Student: The target is the ribonuclease P protein component from Candidatus Kinetoplastibacterium: MRVENKRAKFPTEARLHSHSEFQAVLNGKILSRGIFFSVKAADPVCAIKKSQSNSRLGLVFSKKFAHKAVVRNLIKRIIRESFRKNRHIMPINDYVVRLHSKITITSLIEIKKIAAIEINNHFYKISRCKTY

The starting design is a 70-residue minibinder: GEEEELRRAERERRRLAREIRRRHRHDPNVAALRRLAEEFEPDIQVMFYEGVLEGGKSVAEAVAQARELM

Here is the predicted structure of the unmutated complex.
Amino acid sequence: MRVENKRAKFPTEARLHSHSEFQAVLNGKILSRGIFFSVKAADPVCAIKKSQSNSRLGLVFSKKFAHKAVVRNLIKRIIRESFRKNRHIMPINDYVVRLHSKITITSLIEIKKIAAIEINNHFYKISRCKTY
Amino acid sequence: GEEEELRRAERERRRLAREIRRRHRHDPNVAALRRLAEEFEPDIQVMFYEGVLEGGKSVAEAVAQARELM
């Protein structure tokens, strides 16, 4: 029987869910690091196709780096949208994006612009296996 | 829309975190673990609660990981 509301709900298989899934990625190496975000993956081998069917994303945000919920929610939305657009050309893997620097910018418009530029660049570099 | 789905997912993660805490309310580590987890978003809170209270991760390991992620 077909699942109701499938189109209205973002696929849960695109998110990391369990402690063990997060731990596996967090034990991995940083693939790309910028001013605000770093990206890790569970499997460091870029060109090898994995048996899993979809790449998955987890977000690690400490409130220390972005105290306002509106800022955190904006950044999460930007990262998820960028991942959705890029996941088909990225190596199939489990990924974590970590916010590692304090957001001192107060303008939401500027935060959106800067965050989108950085995370798109991270995912683009990863899609081309230029992560050393 | 997508904002509505994100808010719903956030509420579900918060509910799950409360549920795990409630299931383990007799564990003496719950209060300390809660203080540690409060620094993070709900997905990470659930990760800590699941890992320590249900998954065999030690509190010491959780503290070390939290420090690394902050």

Where do they meet?

Tutor: All structures and binding effects here are computed, with a model's score standing in for measurement. The binder's first helix lies against the target's basic K76, R77 and R80. The end of helix 2 and the following loop run along target residues 61 to 63, while helices 3 and 4 cover the target's H19, F22, Q23, L26 and V60.

Student: What happens with L6Y, F40L and I44Y?

Tutor: That step is a predicted loss. Originally, L6 rests on target R77 and R80, F40 on target S62, and I44 on target F22 and V60. Tyrosine may crowd that last, hydrophobic patch, but the variant cannot be placed reliably, and no single replacement can be blamed.

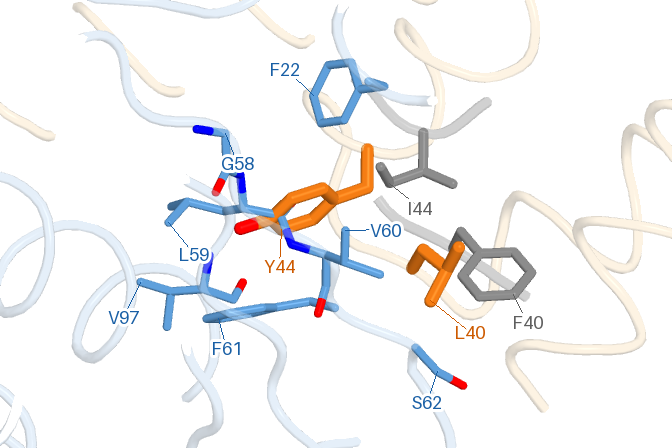
I44Y and F40L overlaid on the earlier pose near target F22, V60 and S62, with old side chains gray, new ones orange and target residues blue. Only one of the repeated predictions is pictured each time, with dashes for its possible hydrogen bonds; the text goes by what most predictions agree on, which may be fewer bonds.

Student: And F40L with K57N and E68I?

Tutor: Inferior by the score. Loop residue K57 contacts target H19 and Q23, and the backbone of E68 in helix 4 hydrogen-bonds to target R98. The new contacts are uncertain. F40L appears in both losses, though never alone.

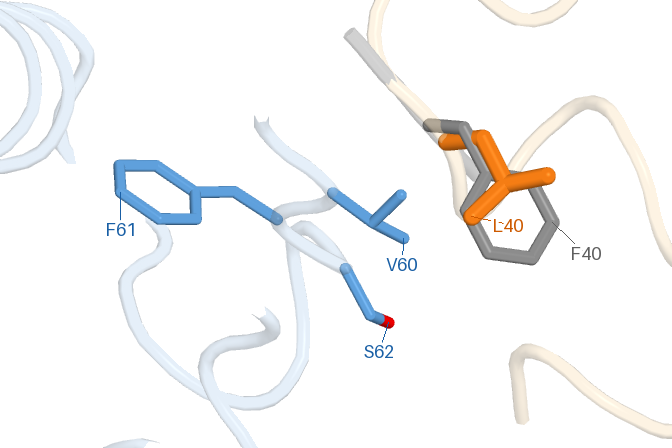
F40L beside target V60, F61 and S62.

Student: What about M70W, at the binder's tail?

Tutor: It is computed to be unfavorable. M70 only grazes target S62, K64, F65 and R98. Tryptophan may be too bulky there, though there is no dependable pose to confirm it.

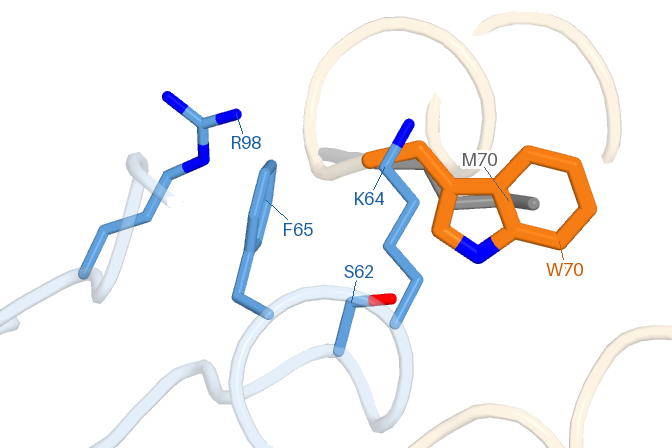
M70W among target S62, K64, F65 and R98.

Student: And M70L?

Tutor: A predicted gain, so this becomes the working design. L70 makes a backbone hydrogen bond to target K64. Elsewhere, binder E5 pairs with target R15 and binder F40 settles against target V60, while helix 1 gives up some contact with target R77 and R80. Leucine may help through a small shift in how the binder sits.

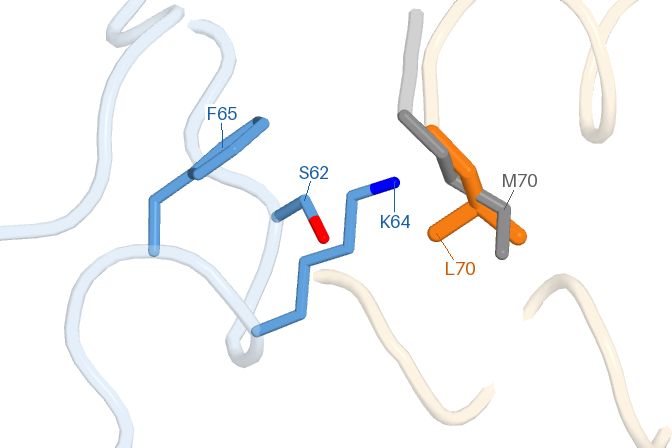
M70L near target S62, K64 and F65.

Student: From there, what do E2Q, E39H and G51Y do?

Tutor: They bring a large predicted loss, with no trustworthy pose. Beforehand, E2 skims target K9 and R80, E39 bonds backbone to backbone with target K63, and G51 in helix 3 just reaches target H19. A tyrosine ring might not fit where glycine does.

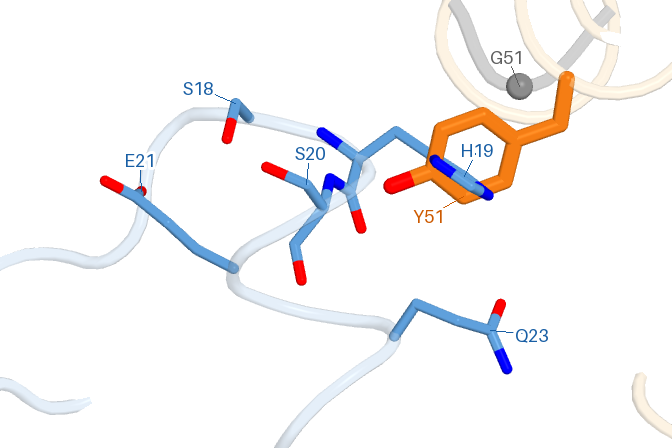
G51Y overlaid on the earlier pose near target S18, H19 and Q23.

Student: How does E39F fare?

Tutor: It is inferior by the score. The bond from this helix 2 position to target K63 needs no particular side chain, but glutamate's charge may suit the nearby lysines. The variant's placement is too uncertain to say more.

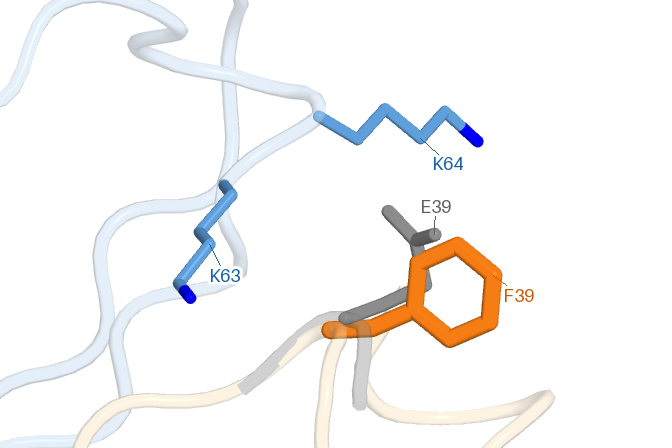
E39F beside target K63 and K64.

Student: What about E2D, Q65N and L69M?

Tutor: The combination is computed to be unfavorable. In helix 4, M69 keeps leucine's contacts and adds target V60, but the shorter N65 loses the hydrogen bond to target Q23. D2 finds no steady partner, and binder E50 lets go of the target's H19 backbone. The lost bonds plausibly outweigh the added packing.

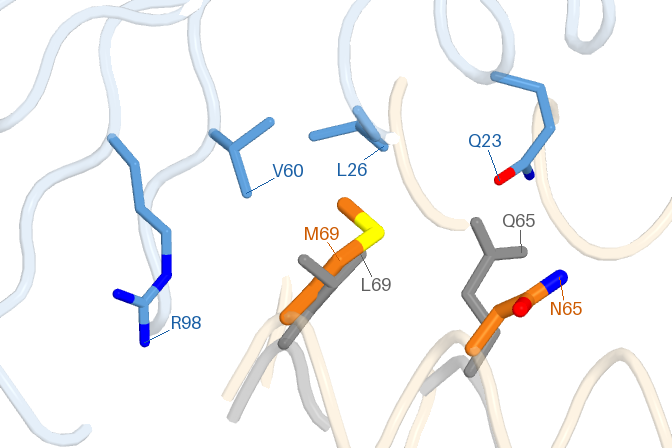
L69M and Q65N with target Q23, L26, V60 and R98.

Student: And G51Q alone?

Tutor: A large predicted loss. Glycine only brushes target H19, yet with glutamine the binder has no reliable placement. That suggests little room for a long side chain here.

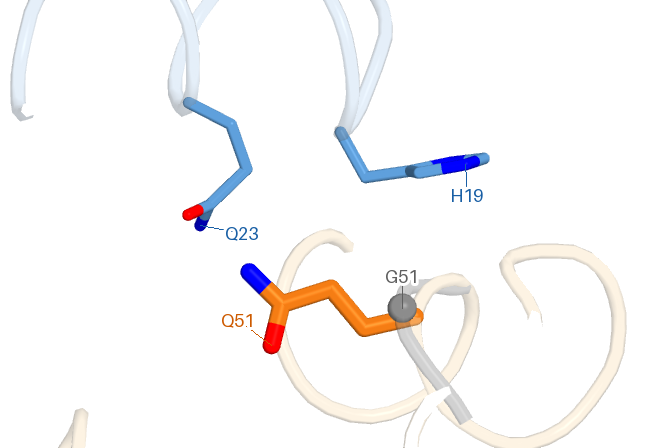
G51Q near target H19 and Q23.

Student: What do E39F, E50Q and K57Q give together?

Tutor: A large predicted gain, and all three join M70L in the working design. F39 keeps the backbone bond to target K63 and lies against target K64, whose long hydrocarbon stem can support a ring. Q50 in helix 3 retains the bond to the target's H19 backbone. Q57 gives up lysine's hold on target H19 and Q23, and binder E5 loses its salt bridge. These contacts don't fully explain the gain. Since E39F alone is unfavorable, any benefit from the ring seems to depend on its companions.

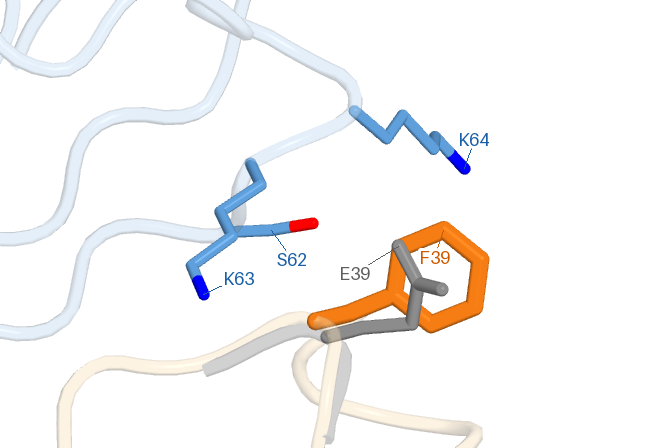
E39F with target S62, K63 and K64.

Student: How about E38L, L69N and L70Y?

Tutor: Far inferior by the score, and the new contacts are unresolved. In the working design, E38 bonds through its backbone to target K63, as L69 and L70 do to target R98. L69 also covers target L26 and V60, a greasy surface that probably suits asparagine poorly.

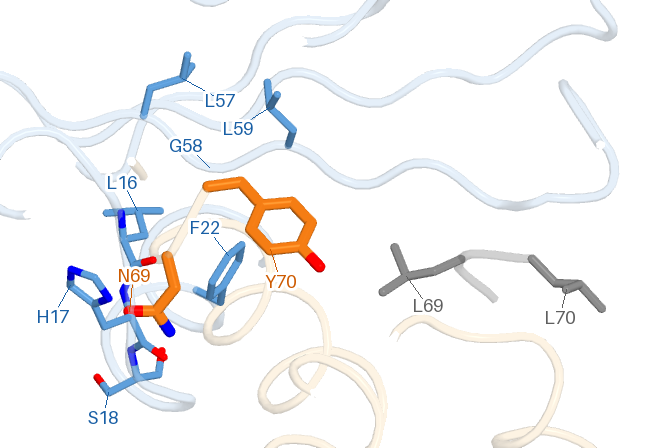
L70Y and L69N overlaid on the earlier pose, with target L16, H17, F22 and L59.

Student: And L69F by itself?

Tutor: It is computed to be strongly unfavorable, leaving no credible pose. Phenylalanine is hydrophobic too, so leucine's fit against target L26 and V60 probably depends on size and shape.

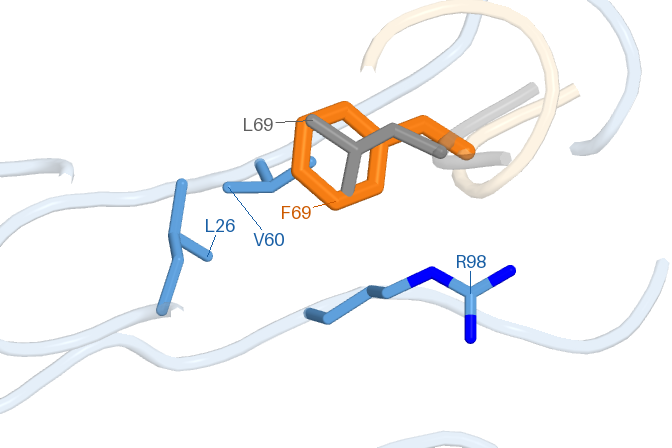
L69F beside target L26, V60 and R98.

Student: What comes of F39E, Q50M and G51A?

Tutor: A large predicted loss. E39 keeps the backbone bond but loses the packing against target K64. M50 lacks glutamine's amide and no longer bonds to target H19, which A51 scarcely meets. Binder M47 also loses its bond to that histidine, and binder E2 its salt bridge to target R80. The cost may be shared.

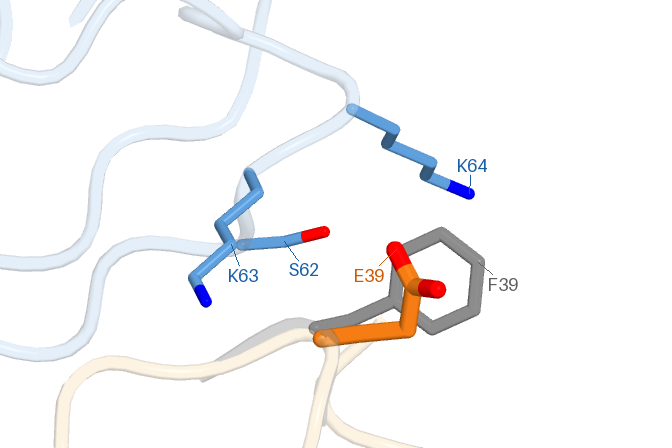
F39E near target S62, K63 and K64.

Student: And F39W, G51P and Q65S?

Tutor: That step is far inferior by the score. W39 spreads over target K63 and K64, and P51 presses on target H19. However, S65 falls short of target Q23, and binder M47 and Q50 lose their bonds to target H19, perhaps because proline distorts helix 3. The extra packing apparently doesn't compensate.

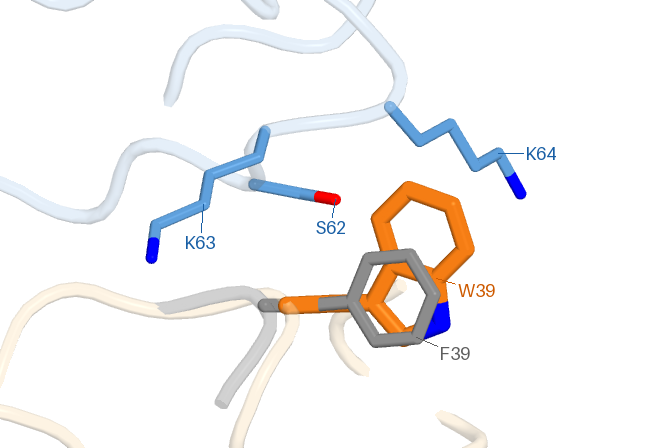
F39W with target S62, K63 and K64.

Student: What about E5Q, M47Y and Q65D?

Tutor: They are computed to be very unfavorable. E5 normally engages target T12 and R15, M47 nestles against target H19 and F22, and Q65 bonds to target Q23. Rigid tyrosine may not fit where flexible methionine does, but without a reliable pose that is conjecture.

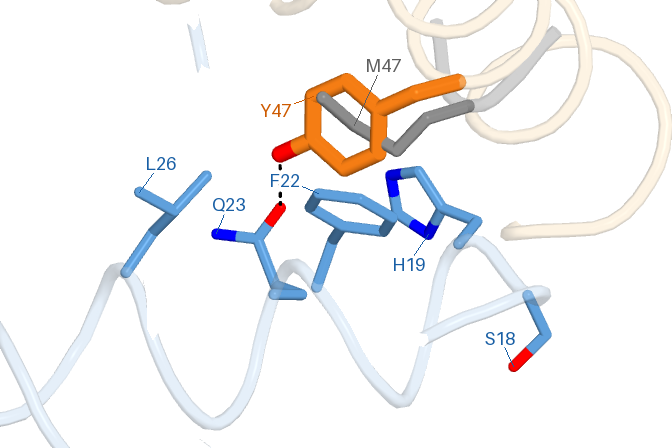
M47Y among target H19, F22, Q23 and L26.

Student: And Q50R, Q57M and Q65R?

Tutor: Another large predicted loss, with the binder's position unclear. Q57 contributes little contact, but Q50 and Q65 hydrogen-bond to target H19 and Q23. Arginines may be too long for those bonds, and they add positive charge against an already basic target.

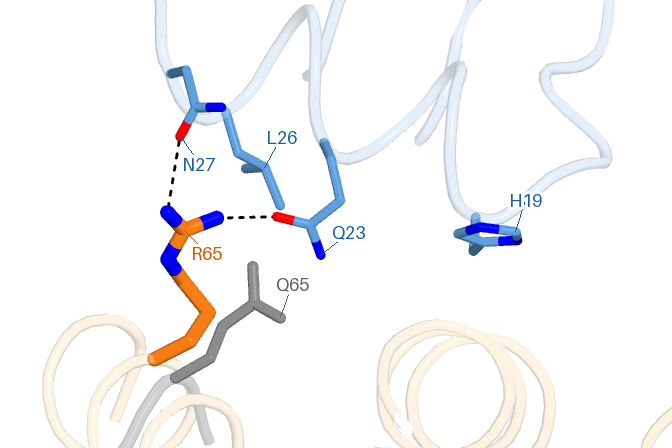
Q65R near target H19, Q23, L26 and N27.

Student: How do F39E, G51A and Q57M compare?

Tutor: They are much inferior by the score. E39 again forfeits the packing on target K64, and M57 only grazes target Q23. A51 now leans on target H19, while binder M47 and Q50 lose their bonds to it. Even a methyl group may intrude, though its effect can't be separated from that of F39E.

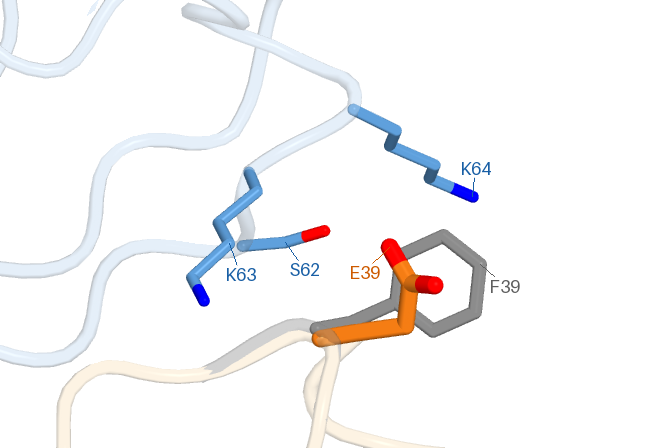
F39E alongside target S62, K63 and K64.

Student: What does E2D do alone?

Tutor: It gives a large predicted loss. E2 forms a salt bridge with target R80, whereas the shorter D2 merely brushes target A8. Other contacts appear, including binder E3 with target R77, but binder E38, F39 and F40 lose contacts with target K63, K64 and V60, respectively. The charge is unchanged, so reach seems to matter.

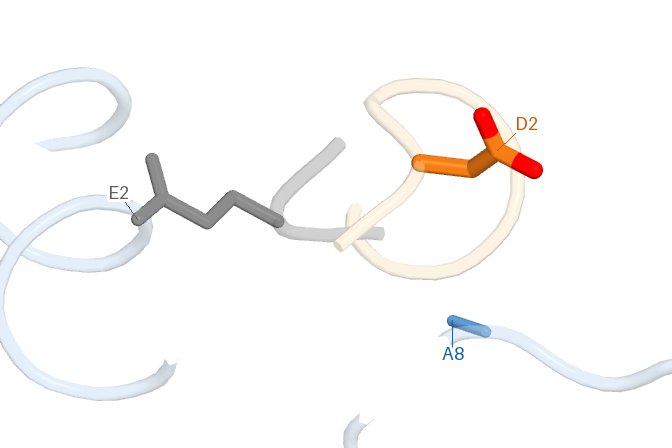
E2D near target A8, with the old binder overlaid on the new pose.

Student: Which design comes out best overall?

Tutor: The one carrying E39F, E50Q, K57Q and M70L, a large predicted gain over the start, with a confidently modelled interface: GEEEELRRAERERRRLAREIRRRHRHDPNVAALRRLAEFFEPDIQVMFYQGVLEGGQSVAEAVAQARELL

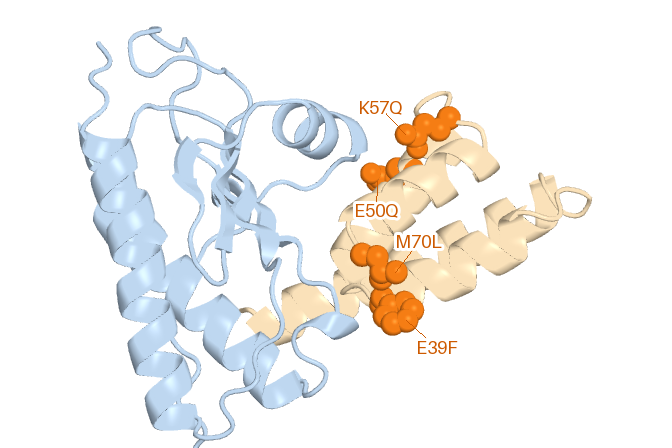
The final complex, with the target pale blue, the binder pale orange and side chains that differ from the start as orange spheres.

Student: So what does this target want from a binder?

Tutor: The predictions favor a closely fitted hydrophobic center, with binder F40, I44, M47 and L69 covering target F22, L26 and V60. Around it, they favor glutamines at binder positions 50 and 65 to hydrogen-bond with target H19 and Q23, and glycine at binder position 51 to leave room.

Glutamates meet the basic surface: binder E2 reaches target R80, and binder E41, which no step varies, pairs with target R72 and K76. The backbone of binder residues 38 and 39 holds target K63. Phenylalanine at 39 is favored in the company of Q50 and Q57, and leucine is preferred at 70.

The clearest things to avoid, by the predictions, are a long side chain at 51, aromatic bulk at 69 or 70, and a shorter acid at 2. With less certainty, because those replacements come in groups, they also discourage shortening or charging Q65 and putting tyrosine at 44 or 47.